# Minibinder swaps against the YdaS antitoxin

The target is the YdaS antitoxin of the YdaST toxin-antitoxin system from Gammaproteobacteria.

Target sequence: MNSMKELISCLDGGVPTAANVCRVSVRAVYKWIEKNRLPRTEYTNETTYAKELEAASNGSVRASDFLQQTKHKQSA

Starting binder: SEEEEFALAAAKADTEMEEAVASGSRRAARRAARRALRVVERLLRKLRRRRPPPPSLSKGSRRYSAYWYNVLQDIRELRHEIHELMRRLQ

All structures and binding effects described here are computed, not measured.

## Around target Arg27, Lys31 and Glu34

The first mutant is D14E. Binder Asp14, in helix 1, forms salt bridges with target Arg27 and Lys31 and packs against Lys31. Introduce D14E and predicted binding improves, making it the current lead. Glu14 keeps those contacts, while binder Asp74 gains a salt bridge to Arg27, and binder Glu4 and Ala7 reach target Pro16 and Arg27, respectively. The longer acid probably lets the helices settle more comfortably.

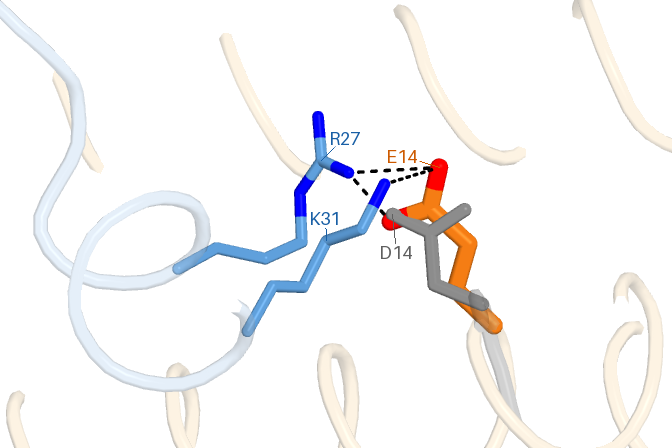
D14E beside target Arg27 and Lys31, with the old side chain gray, the new one orange and target residues blue. Dashes in these pictures mark polar contacts in a single prediction; the text follows the consensus of the predictions, so the two can differ.

D74Y replaces binder Asp74 in helix 3, which lies against target Ser25 and pairs with Arg27. This mutant is predicted to perform worse than the current lead. Tyr74 touches only Arg27, and the binder shifts, trading several helix 1 contacts for others. A bulky, neutral ring seems a poor substitute for the small acid.

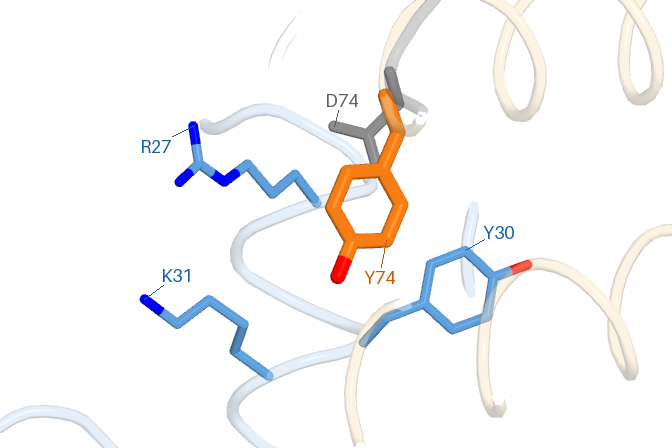
D74Y with target Arg27, Tyr30 and Lys31.

Binder Lys12, in helix 1, rests against target Glu34. For K12G, the prediction is a large regression. No reliable binding arrangement emerges. Glycine removes the side chain and tends to destabilize helices, either of which could be responsible.

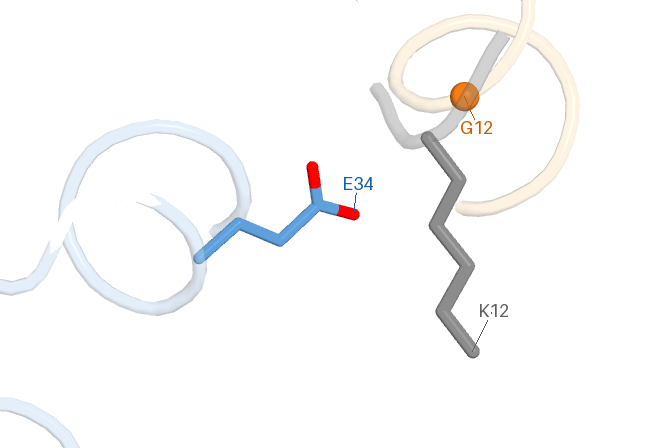
K12G with target Glu34.

D74N turns the binder acid that contacts target Ser25 and Arg27 into an amide. Make this swap and predicted binding falls sharply. The binder cannot be placed with confidence. Asparagine is about the size of aspartate, so the missing charge is the likely cause.

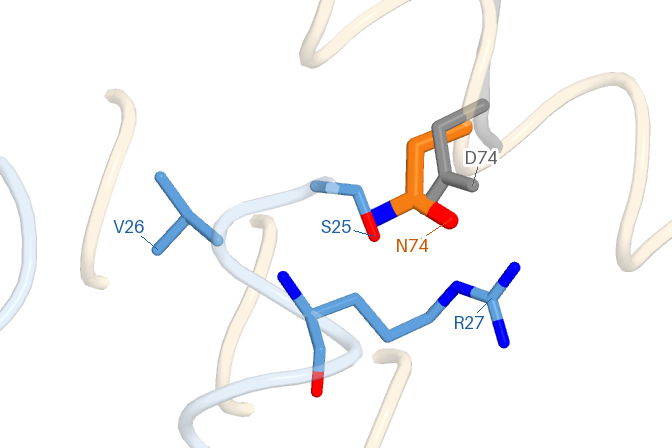
D74N with target Ser25, Val26 and Arg27.

## The face around target Tyr30

E4F and L8S come together in helix 1, where binder Glu4 touches target Pro16 and Tyr30, and Leu8 also touches Tyr30. The double mutant fares worse than the current lead in the prediction. Phe4 and Ser8 keep the same partners, but binder Ala7 and Ala10 lose touch with target Arg27. The helix may sit less snugly, though neither swap can be singled out.

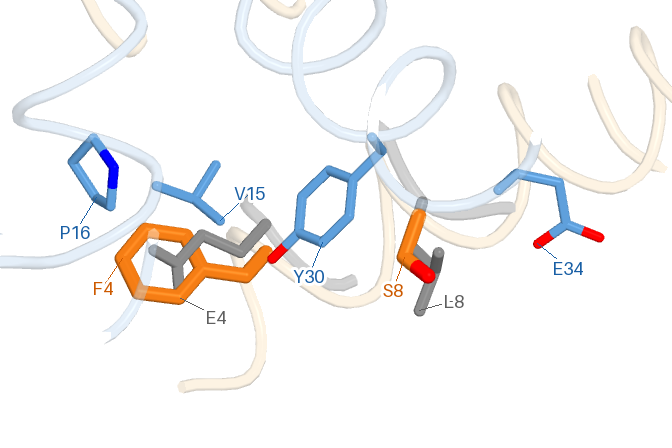
E4F and L8S with target Val15, Pro16, Tyr30 and Glu34.

Binder Ala11 nestles among target Arg27, Tyr30 and Lys31. A11M brings a large predicted setback. No dependable model of the complex results, probably because methionine needs more room than this close approach allows.

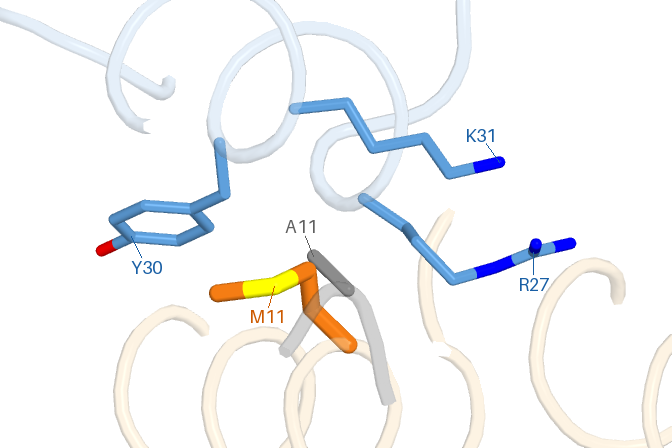
A11M with target Arg27, Tyr30 and Lys31.

E4K reverses the charge of binder Glu4, next to target Pro16 and Tyr30. With this swap, predicted binding declines. Lys4 retains Tyr30 but loses Pro16, and binder Ala7 leaves target Arg27. Extra positive charge may be unwelcome on this basic surface, although Glu4 has no salt bridge to lose.

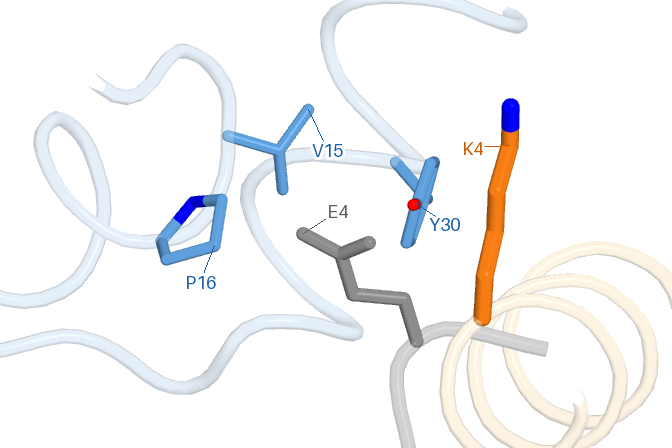
E4K with target Val15, Pro16 and Tyr30.

## Target Arg27 and the Lys31 to Lys35 stretch

Binder Leu78, in helix 3, leans on target Arg27. The L78Y mutant is predicted to perform far worse than the current lead. Its position on the target is uncertain, and the larger ring may crowd the arginine.

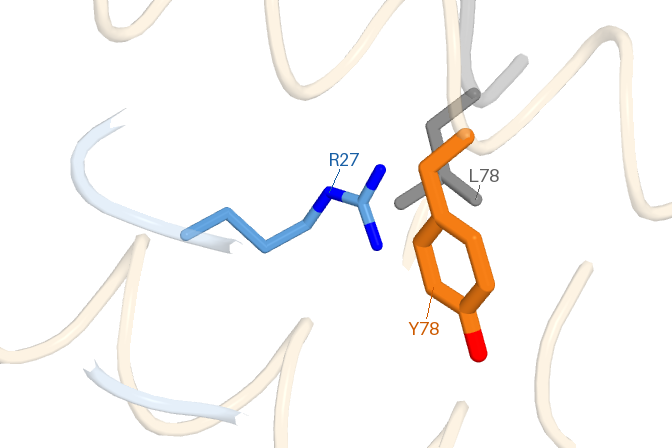
L78Y with target Arg27.

Binder Glu18, in helix 1, forms salt bridges with target Lys31 and Lys35. For E18L, the computed result is a steep regression. No trustworthy complex is found. Leucine can neither pair nor hydrogen bond with the lysines' charged tips, which plausibly makes it a poor neighbour.

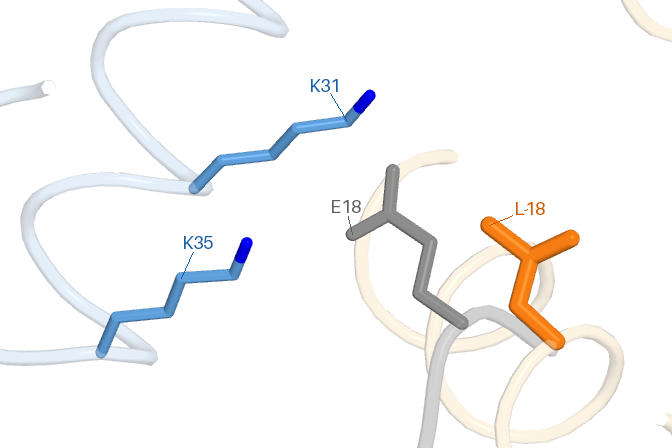
E18L with target Lys31 and Lys35.

Binder Thr15, in helix 1, only grazes target Lys31, Glu34 and Lys35. Introduce T15I and predicted binding improves, so this mutant becomes the current lead. Ile15 packs against those same residues, and binder Leu8 now reaches Glu34. Long charged side chains have nonpolar stems, which isoleucine probably covers better than threonine does.

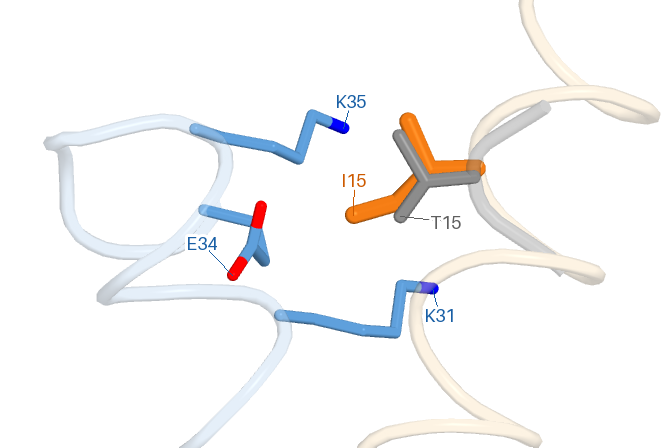
T15I with target Lys31, Glu34 and Lys35.

## Binder helix 3 opposite target Ser25 and Arg27

L78Y is now tested alongside Ile15, again replacing the binder leucine that touches target Arg27. The mutant is predicted to do worse than the current lead. This time Tyr78 does lie against Arg27, but binder Glu4 loses target Pro16 and Ala7 loses Arg27. Accommodating the ring may disturb helix 1.

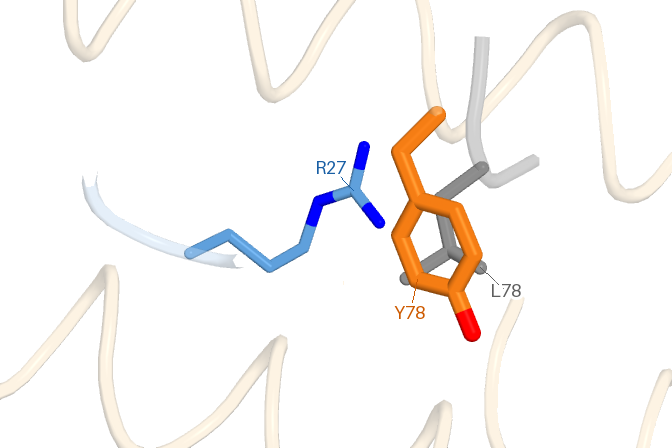
L78Y with target Arg27.

D74H puts histidine in place of binder Asp74, the partner of target Ser25 and Arg27. The prediction is a major step back. His74 touches target Val26 and Arg27 without a salt bridge, and binder Glu4 and Ala7 lose contacts. Binder Glu77 and Glu81 pair with Arg27 instead, and Tyr67 hydrogen bonds to target Tyr30, but these gains apparently cannot replace an acid at position 74.

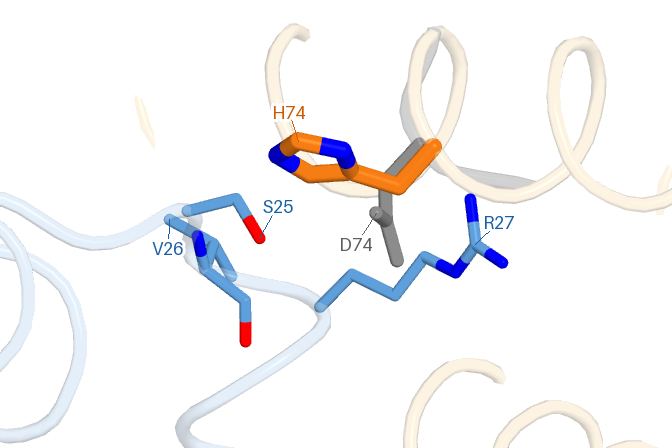
D74H with target Ser25, Val26 and Arg27.

The next mutant combines A7I and D74N. Binder Ala7 sits against target Val26, Arg27 and Tyr30, while Asp74 meets Ser25 and Arg27. Make both swaps and predicted binding declines. Ile7 keeps its neighbours, and Asn74 hydrogen bonds to Ser25 and Arg27 but gives up the salt bridge. Binder Glu4, Leu8 and Glu18 lose target Pro16, Tyr30 and Lys35, respectively. The drop is milder than for D74N alone, but the lead has changed since, so Ile7 cannot be credited.

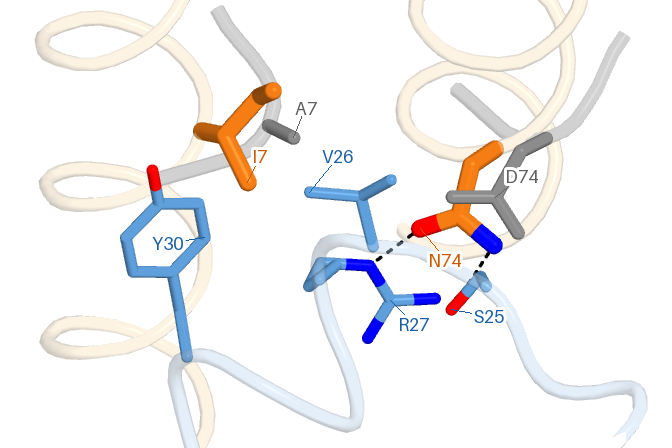
A7I and D74N with target Ser25, Val26, Arg27 and Tyr30.

I15A and D74R shrink the binder residue covering target Lys31, Glu34 and Lys35 and reverse the charge facing Ser25 and Arg27. This pair is predicted to perform far worse than the current lead. No convincing placement emerges. Lost packing and repulsion between arginines are both plausible, and their effects cannot be separated.

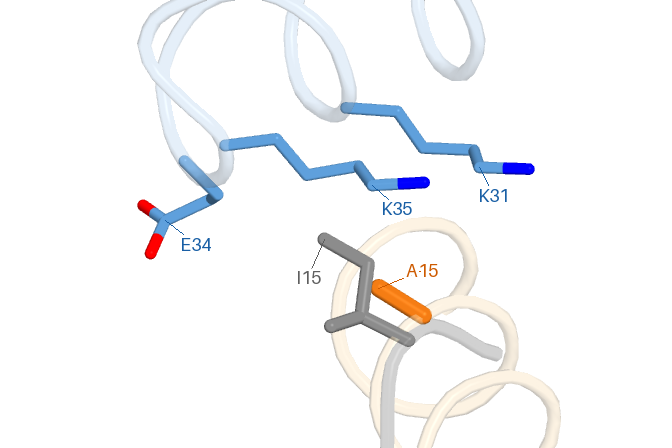
I15A with target Lys31, Glu34 and Lys35.

L78E places an acid where binder Leu78 touches target Arg27. The computed outcome is a large regression. Glu78 still touches Arg27 but forms no salt bridge, and the contacts do not explain the size of the loss. Leucine's shape and nonpolar surface may matter more here than an opposite charge.

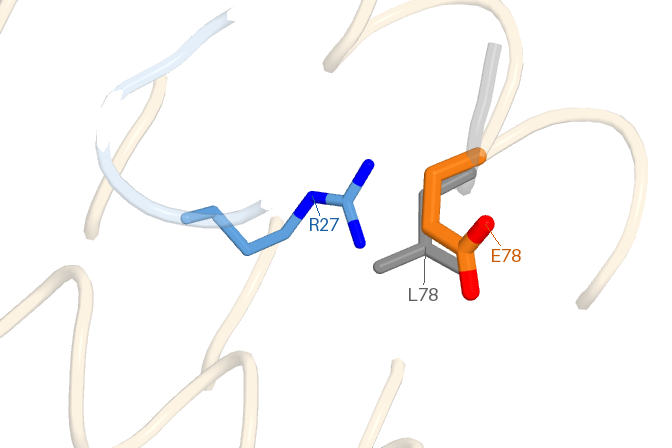
L78E with target Arg27.

## Target Val26, Tyr30 and the lysine pair

S61A and Y67L both lie in binder helix 3. Ser61 has no lasting contact with the target, while Tyr67 rests on target Val26. Introduce the pair and predicted binding improves, so both swaps join the current lead. Ala61 likewise makes no consistent contact and Leu67 only brushes Val26, leaving the gain unexplained by contacts. Both new residues favor helices and might steady the binder, but neither is tested alone.

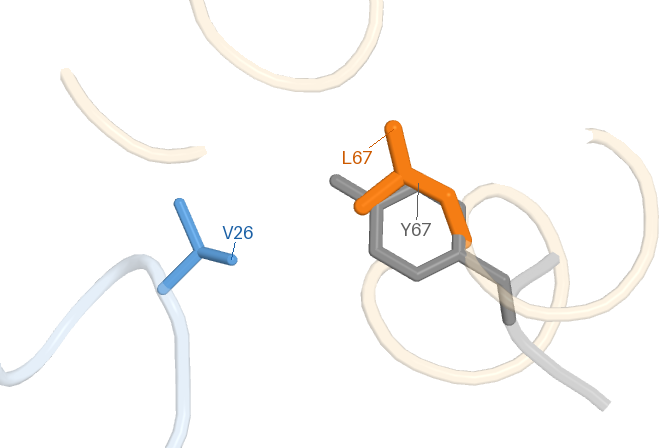
Y67L with target Val26.

Binder Ala7 now contacts target Val26 and Tyr30. The A7K mutant is predicted to fare far worse than the current lead. Lys7 keeps only Tyr30, and binder Glu4, Glu18 and Asp74 lose target Pro16, Lys35 and Ser25, respectively. New contacts appear, including salt bridges from binder Glu4 to target Lys5 and from Glu81 to Arg27. A long, positive side chain probably forces a poorer fit.

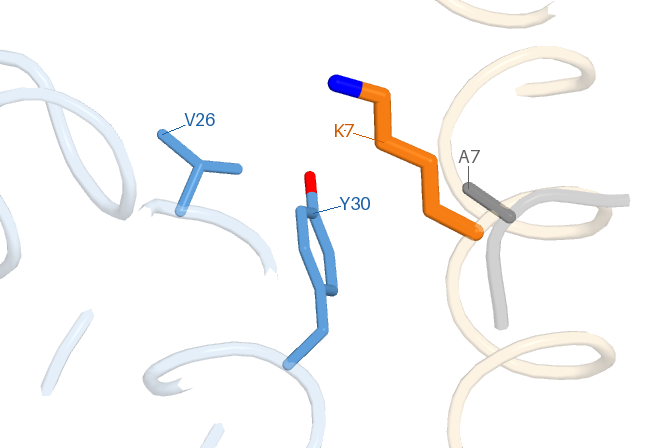
A7K with target Val26 and Tyr30.

E18Q neutralizes binder Glu18, which pairs with target Lys31 and Lys35. The prediction shows essentially no change, and the current lead stays. Gln18 makes only glancing contact with the lysines, so the salt bridges seem dispensable in this design. Given the result for leucine, polarity may matter more than charge, although that swap was made on an earlier lead.

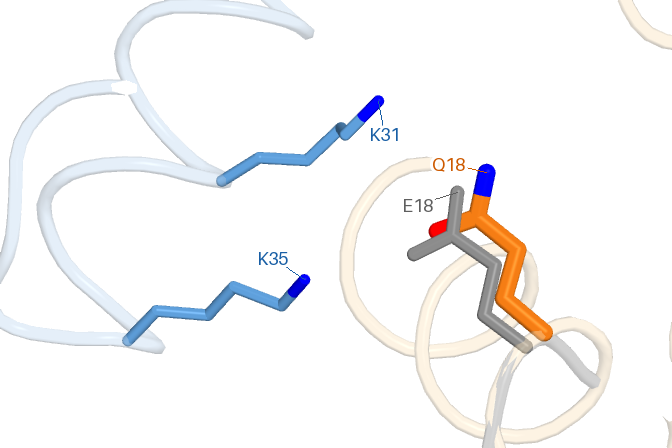
E18Q with target Lys31 and Lys35.

## The assembled interface

The best design carries D14E, T15I, S61A and Y67L. It is predicted to bind far better than the starting binder, with a confidently modelled interface.

Final binder: SEEEEFALAAAKAEIEMEEAVASGSRRAARRAARRALRVVERLLRKLRRRRPPPPSLSKGARRYSALWYNVLQDIRELRHEIHELMRRLQ

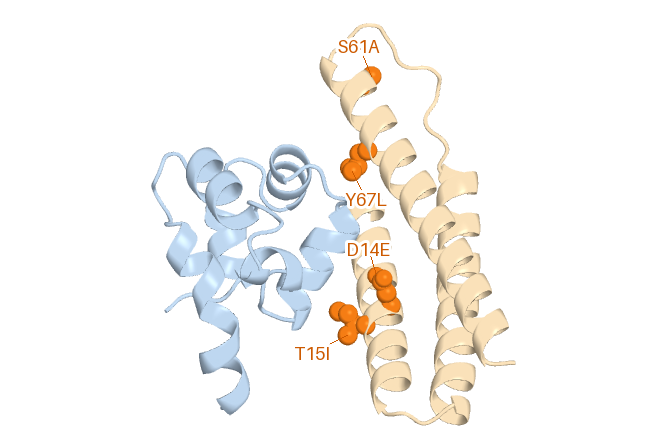
The final complex, with the target pale blue, the binder pale orange and side chains that differ from the start as orange spheres.

## What the predictions favor

The predictions favor well-placed acids against this basic surface. Binder position 14 prefers glutamate to aspartate for meeting target Arg27 and Lys31. Position 74 does best with aspartate beside Ser25 and Arg27, and every mutant replacing it falls behind. Position 18, facing Lys31 and Lys35, appears to need a polar residue, either glutamate or glutamine.

Nonpolar packing supports these charges. The models favor isoleucine at binder position 15, over target Lys31, Glu34 and Lys35, and leucine at 78, against Arg27. Small alanines suit positions 7 and 11, close to target Tyr30. Binder Glu4, Leu8 and Lys12 are worth keeping for their contacts with target Pro16, Tyr30 and Glu34, though Leu8 is never swapped alone. Ala61 and Leu67 are favored as a pair.

The predictions argue against lysine at binder positions 4 and 7, methionine at 11, glycine at 12, leucine at 18, and tyrosine or glutamate at 78. New salt bridges are not enough when the close fit of helix 1 is lost.